Mutations in a minibinder against a Roseivirga YdhG-like domain

The target was a YdhG-like domain-containing protein from Roseivirga.

Target sequence: MGKMKSYNTVEEYFADQSSEVLNKLQQLRQCILEAAPHAEEKINYGIPCYALIENGKRDQQVMMAGYKNHISFYPFPTAIDAFKEELAPYTTGKGTVQFKIEEKLPLDLIKQIVIFRVKELNSTP

Starting binder, 70 residues: SDEEEDARLEREVRRLAARLYRKYGYKEAKRYVEEQDLGFFALMVFERVLSEVEDYDEEEREEYLAELSQ

Predicted structure:
Amino acid sequence: MGKMKSYNTVEEYFADQSSEVLNKLQQLRQCILEAAPHAEEKINYGIPCYALIENGKRDQQVMMAGYKNHISFYPFPTAIDAFKEELAPYTTGKGTVQFKIEEKLPLDLIKQIVIFRVKELNSTP
Amino acid sequence: SDEEEDARLEREVRRLAARLYRKYGYKEAKRYVEEQDLGFFALMVFERVLSEVEDYDEEEREEYLAELSQ
Repeated sequence: MGKMKSYNTVEEYFADQSSEVLNKLQQLRQCILEAAPHAEEKINYGIPCYALIENGKRDQQVMMAGYKNHISFYPFPTAIDAFKEELAPYTTGKGTVQFKIEEKLPLDLIKQIVIFRVKELNSTP
Repeated sequence: SDEEEDARLEREVRRLAARLYRKYGYKEAKRYVEEQDLGFFALMVFERVLSEVEDYDEEEREEYLAELSQ
């Protein structure tokens, strides 16, 4: 099945997810919005994106996506580096981290990561 | 426009990810890309392709990868 589906809203994206994936994505979304209550939520690149500053572009967003066996969180390379020790139990890339569907999300860590990104973006001249 | 530039870059990265996955598989494709000095957008798109590919069964995977490689 080619899955190059187009979504206009995060609600449409969520409606297309399995119940287990949806539950995890909603927990991640809650962490993002608790840490960044003024973040602009939208669909970019086919996935939910959260602009952490007004009119924030891709490097000023955090993003998430759902897959069959994990969800992905895209908080940017500086955040992955800053939380390298705390993220050691998880599969990471340079700006990416995966959370398995069958495991609990590290909610406090995710919030700390988003808070870090907000502070970083607000400290840049 | 930024949207047009993002779309072109996404297509290029998807094509690269498909070729690397087909040749090396998940683990080595990821290692190779992470050794490159790629920007965040490219790294995100790459991770998405690898995640999507792993969700498919073998037959769907080959069709998906062939489409991306063109």

All structures were modeled, and every binding outcome is a prediction drawn from those models, not a measurement.

1. The mutant combining Asp2Ser, Phe41Pro and Ser51Glu ranked worse than the starting design, the initial incumbent. In the binder's third helix, Glu51 kept serine's hydrogen bond to target His70 and added bonds to Ser72 and Tyr74. However, Ser2 lost the salt bridge to target Lys57, and Pro41 lost contact with target Arg58. Those losses, or proline's tendency to disrupt helices, may have outweighed the gain.

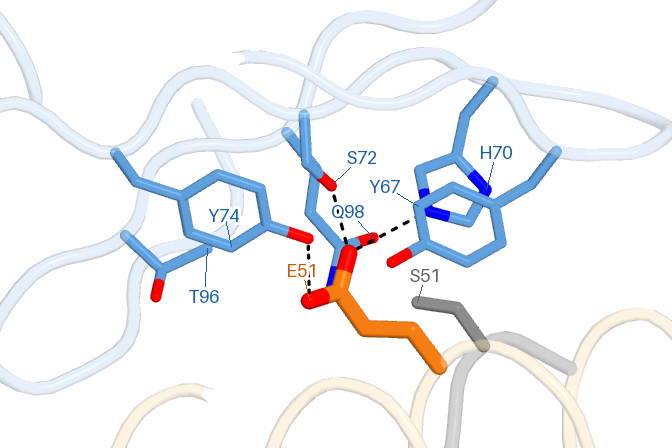
Ser51Glu near target His70, Ser72 and Tyr74, with the old side chain gray, the new one orange and target residues blue. These views use one predicted model apiece and draw its polar contacts as dashes; only those that persist from model to model count as bonds in the text.

2. Predicted affinity fell with Glu10Trp, Arg48Asp and Ser51Gln. Trp10, in the first helix, lay against target Tyr45. Asp48 bonded to target Tyr67 but gave up arginine's contact with target Ile47 and its hydrogen bond to the Tyr45 backbone. Gln51 touched target His70 without bonding to it. Either loss could have contributed.

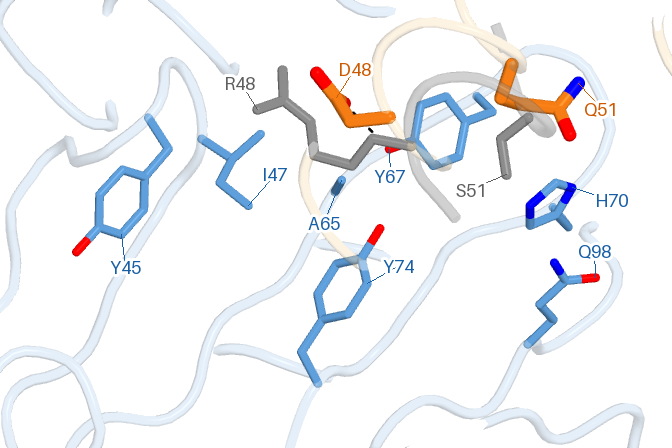
Arg48Asp and Ser51Gln with target Tyr45, Ile47, Tyr67 and His70.

3. Phe40Arg, Met44Ser and Glu52Ser were together computed to be strongly unfavorable. The mutant could not be placed reliably on the target. In the incumbent, Phe40 and Met44 covered a largely hydrophobic patch including target Met63 and Tyr74, while Glu52 touched Tyr67. Making both nonpolar residues polar at once plausibly undermined this surface.

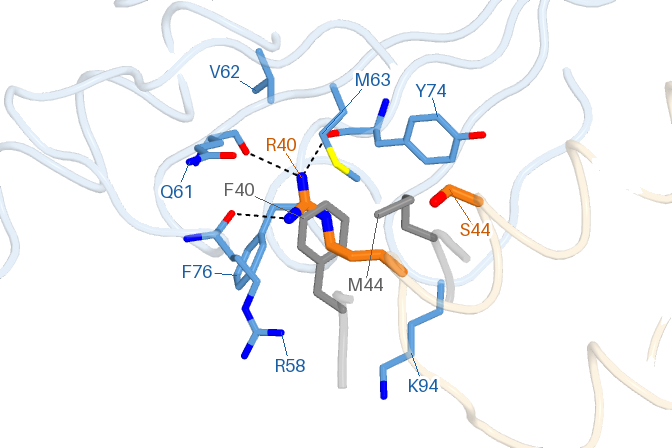
Phe40Arg and Met44Ser near target Met63, Tyr74 and Phe76.

4. Glu34Tyr with Arg48Gln left predicted affinity about unchanged, and the incumbent stayed. Gln48 reproduced arginine's contacts with target Ile47 and the Tyr45 backbone, suggesting that positive charge was unnecessary there. Tyr34, in the second helix, only grazed the target, and its backbone no longer bonded to target Lys94.

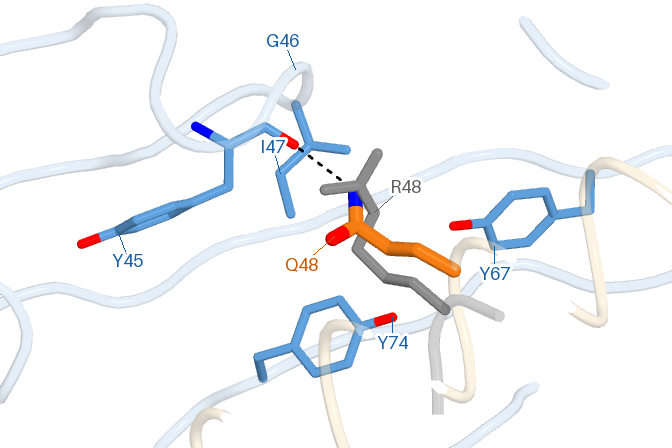
Arg48Gln beside target Tyr45 and Ile47.

5. For Leu9Asp with Glu47Val, predicted affinity was much lower. Asp9 gained a salt bridge to target Arg58. Glu47, midway along the third helix, had hydrogen-bonded to target Ser72, Tyr74 and Gln98, whereas the short, nonpolar valine made no lasting contact. Losing this network was the likelier cause.

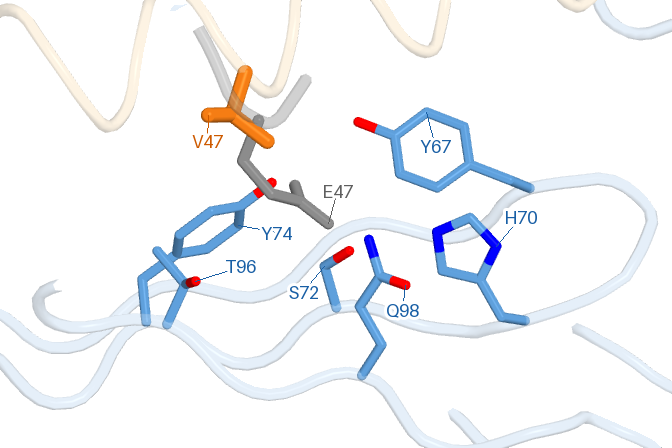
Glu47Val near target Ser72, Tyr74, Thr96 and Gln98.

6. The Phe40Asp, Arg48Ile and Glu63Arg mutant ranked about level with the incumbent and was not retained. The binder shifted on the target. Asp40 surrendered most of the ring's packing but formed a salt bridge with target Lys94. Ile48 nestled against target Ile47, Met63 and Tyr74, and Arg63, in the fourth helix, bonded to the target's Gly2 backbone. Phe40 was thus replaceable, perhaps because these gains compensated.

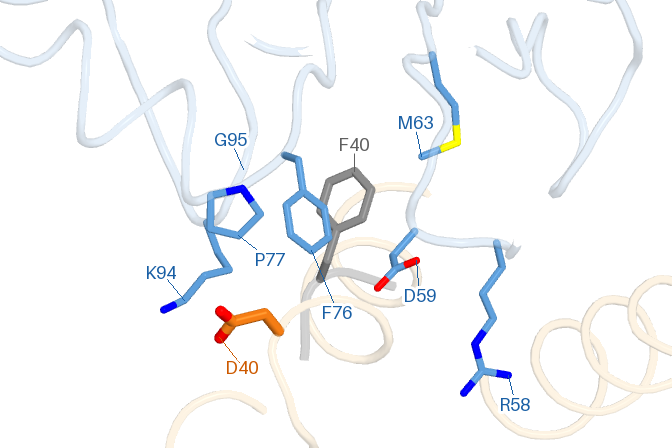
Phe40Asp among target Phe76, Pro77 and Lys94.

7. Combining Phe41Tyr, Glu52His and Glu60Arg lowered predicted affinity. Tyr41 still met target Tyr45 and Arg58, His52 still met target Tyr67, and position 60 lost only a marginal contact. The first helix shed some packing against target Arg58 and Met4, but the contacts offered no clear explanation.

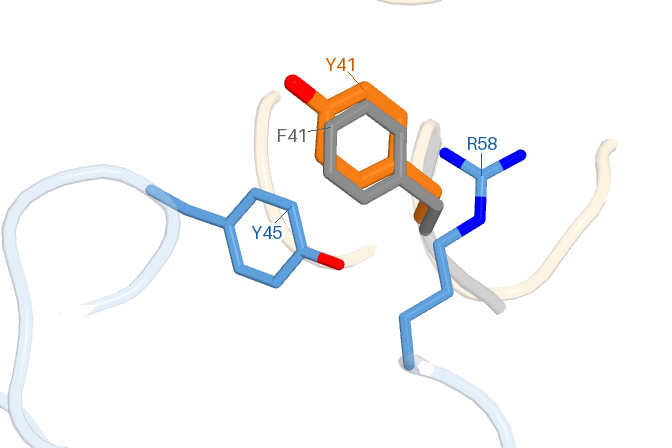
Phe41Tyr with target Tyr45 and Arg58.

8. Leu43Val with Arg48Ile ranked better, and this mutant became the incumbent. Val43 preserved leucine's contact with target Lys94. Ile48 lost the hydrogen bond to the target's Tyr45 backbone but remained against Ile47, a suitable partner for a nonpolar side chain. Binder Arg14 now bonded to that backbone, and binder Asp37 formed a salt bridge with target Lys94. Neither mutation could be credited alone.

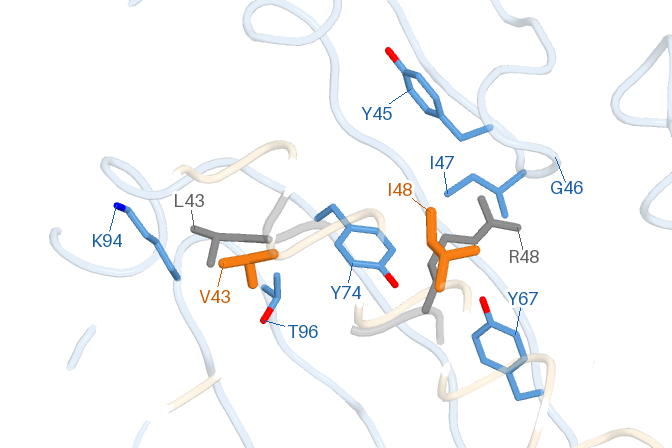
Arg48Ile and Leu43Val near target Tyr45, Ile47 and Lys94.

9. Predicted affinity dropped below the new incumbent's with Asp55Tyr and Glu60Leu. At the end of the third helix, Tyr55 still touched target Tyr67 and Lys68 but lacked aspartate's hydrogen bond to the Lys68 backbone. Leu60 lost glutamate's contacts with target Met1 and Gly2. Removing negative charge near these lysine-bearing loops may also have mattered.

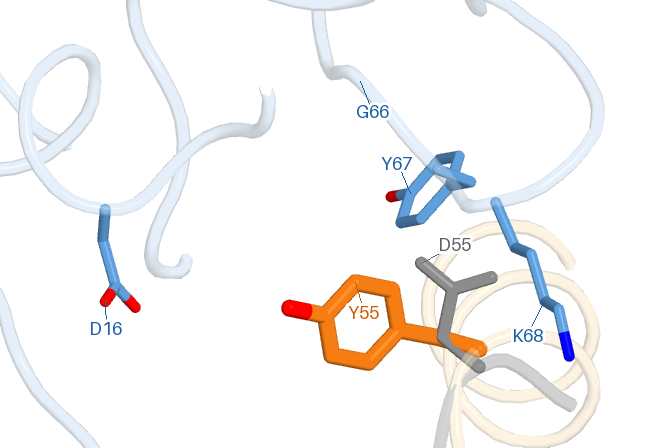
Asp55Tyr beside target Tyr67 and Lys68.

10. Asp6Gln, Phe40Val and Ser51Lys ranked far worse, yielding no dependable model of the complex. The original residues had supplied, respectively, a salt bridge to target Arg58, packing against Phe76 and Pro77, and a hydrogen bond to His70. With all these sites altered, the cause could not be assigned.

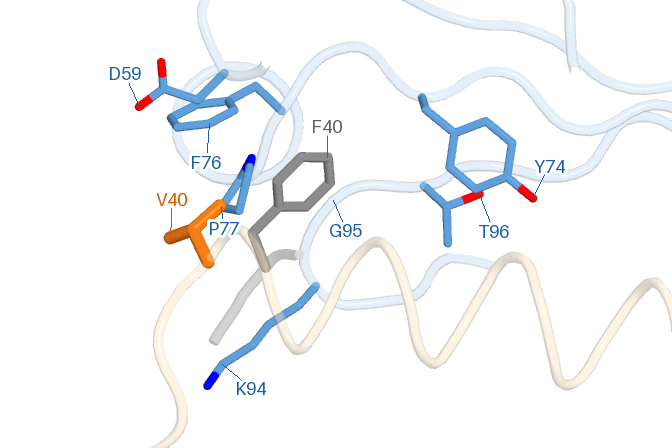
Phe40Val near target Phe76, Pro77 and Gly95.

11. Asp6Tyr with Met44Val was computed to be roughly neutral, leaving the incumbent in place. Tyr6 touched target Arg58 without a salt bridge, which binder Glu3 supplied instead. Val44 kept methionine's contacts with target Met63 and Tyr74, while binder Val45 took over contact with Tyr45. A smaller nonpolar residue appeared sufficient at position 44.

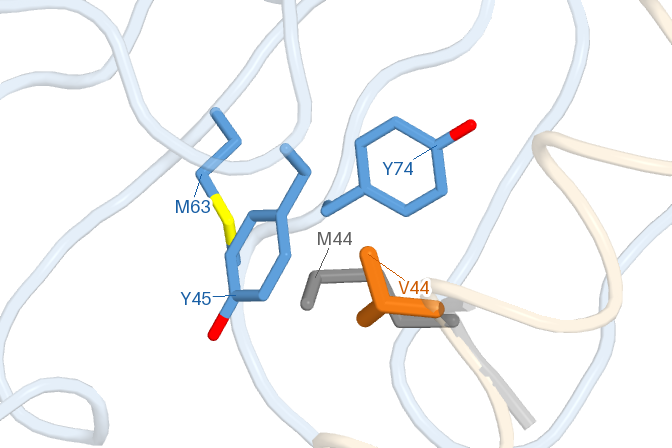
Met44Val with target Tyr45, Met63 and Tyr74.

12. With Phe41Trp and Met44Tyr, predicted affinity was lower. Both residues left target Tyr45 and reached Phe76, and Tyr44 bonded to the target backbone at Phe76 and Gly95. The binder shifted, and its Asp37 and Leu38 lost their interactions with target Lys94. The larger rings may have gained local contacts at the expense of overall fit.

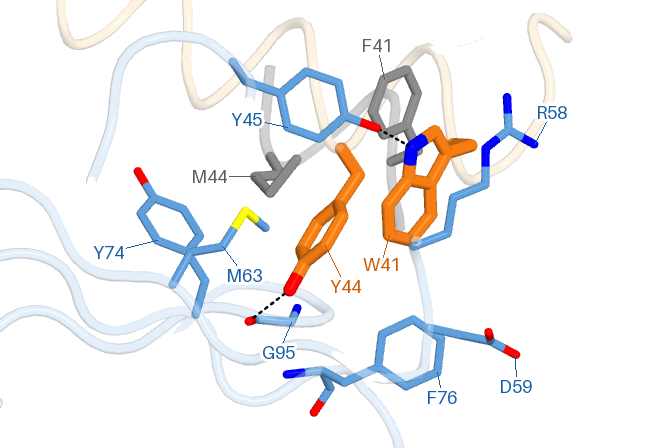
Met44Tyr and Phe41Trp near target Tyr45, Tyr74, Phe76 and Gly95.

13. Phe40Lys and Glu47Arg caused a large fall in predicted affinity. Lys40 still rested on target Phe76 and Pro77, but Arg47 merely brushed the loop where glutamate had bonded to target Thr96. Binder Asp37 and Leu38 again lost hold of target Lys94. Added positive charge near that lysine was probably unfavorable.

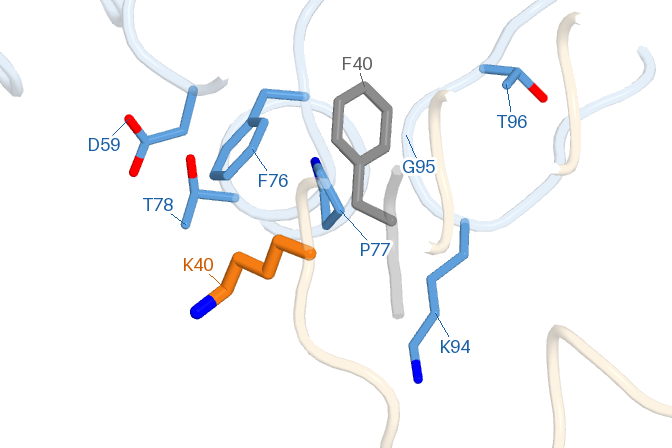
Phe40Lys beside target Phe76, Pro77 and Lys94.

14. Predicted affinity rose with Phe40Ser, Ser51Glu and Glu52Arg, making this mutant the incumbent. The binder shifted, with the small Ser40 still touching target Phe76 and Pro77. Glu51 reached beyond target His70 to bond with Ser72, Tyr74 and Gln98, the partners Glu47 had originally held. Arg52 bonded to the target's Tyr45 backbone, which glutamate had not done, and binder Glu10 replaced Asp6 in pairing with target Arg58. Ser51Glu had also appeared in the lower-ranked first mutant, so any benefit apparently depended on context.

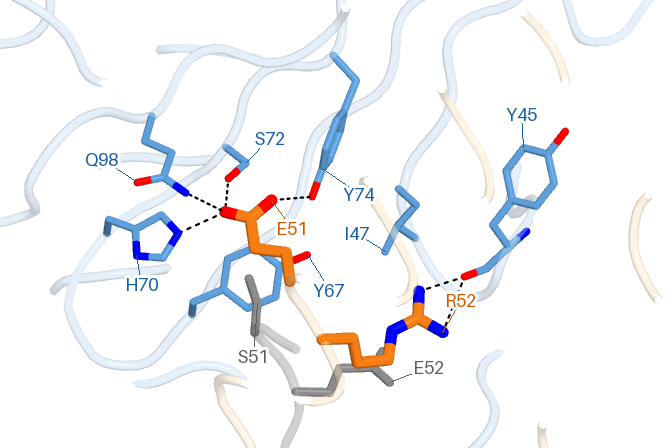
Ser51Glu and Glu52Arg with target Tyr45, His70, Ser72, Tyr74 and Gln98.

15. The Asp55Glu, Glu59Tyr and Glu63Asp mutant ranked worse than this incumbent. Glu55 kept the charge but turned toward target His70, losing the hydrogen bonds to Lys68. The shorter Asp63 no longer reached target Gly2 and Met4, and position 59 made no stable contact either way. Side-chain length seemed to matter even with charge conserved.

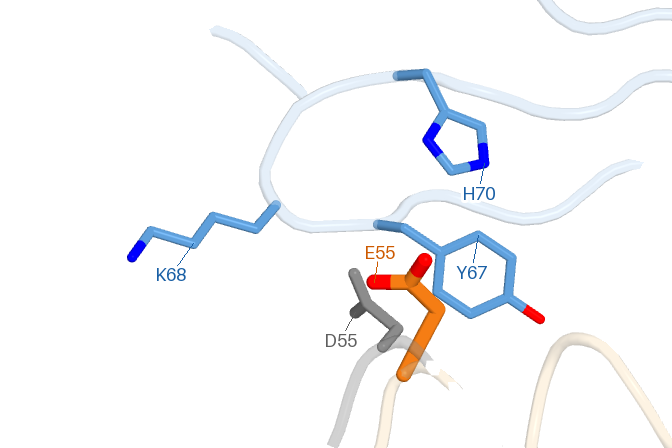
Asp55Glu near target Tyr67, Lys68 and His70.

16. Glu34Gln, Phe41Leu and Glu47Lys were computed to be highly unfavorable. Leu41 kept contact with target Arg58, but Gln34 lost its hold on target Lys94. Glu47 had bonded to the target backbone from Lys94 to Thr96 and to the Thr96 side chain, whereas Lys47 only skimmed this loop. Lysine cannot accept hydrogen bonds from backbone amides, which likely explained much of the fall.

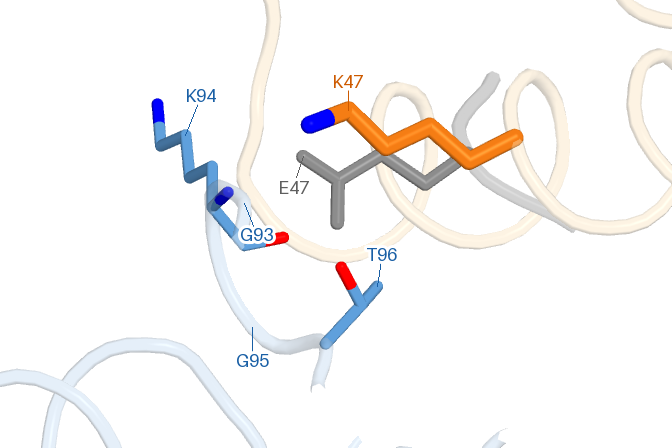
Glu47Lys against the target loop from Gly93 to Thr96.

The best design overall was mutant 14, carrying Phe40Ser, Leu43Val, Arg48Ile, Ser51Glu and Glu52Arg. It ranked far better than the start, and its interface was modeled with confidence.

Final sequence: SDEEEDARLEREVRRLAARLYRKYGYKEAKRYVEEQDLGSFAVMVFEIVLERVEDYDEEEREEYLAELSQ

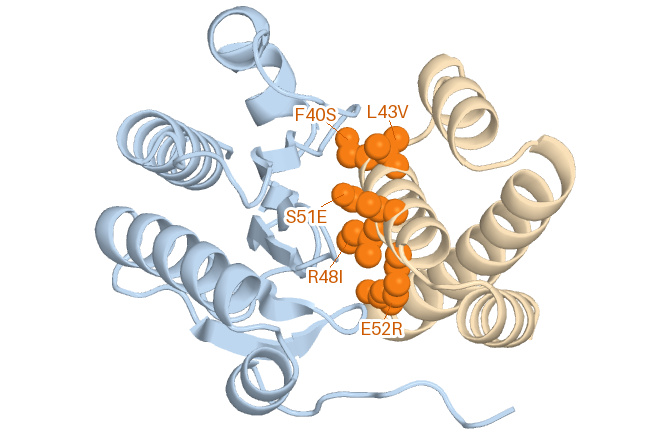
The final complex, with the target pale blue, the binder pale orange and the side chains that differ from the start as orange spheres.

The predictions favored a binder whose third helix paired nonpolar packing with well-placed acidic groups. The clearest preference was for Glu47, which in the final design gripped the target's Gly93–Thr96 loop; every mutant with valine, arginine or lysine there ranked far worse. Glu51 bonded to target His70, Ser72, Tyr74 and Gln98, and the short Asp55 fitted the Lys68 backbone. Arg52 supplied a hydrogen bond to the target's Tyr45 backbone, while Glu10 paired with target Arg58.

Medium-sized nonpolar side chains suited positions 44 (methionine or valine) and 48 (isoleucine), facing target Ile47, Met63 and Tyr74. Position 41 was best left as phenylalanine, against target Arg58. Position 40 needed no ring, accepting serine or aspartate in some combinations, although the valine-bearing mutant fared poorly. The predictions argued against positive charge at positions 40, 47 and 51, against enlarging 41 and 44 together, and against replacing Asp55. Because every mutant carried several mutations, these preferences remain inferences from combinations.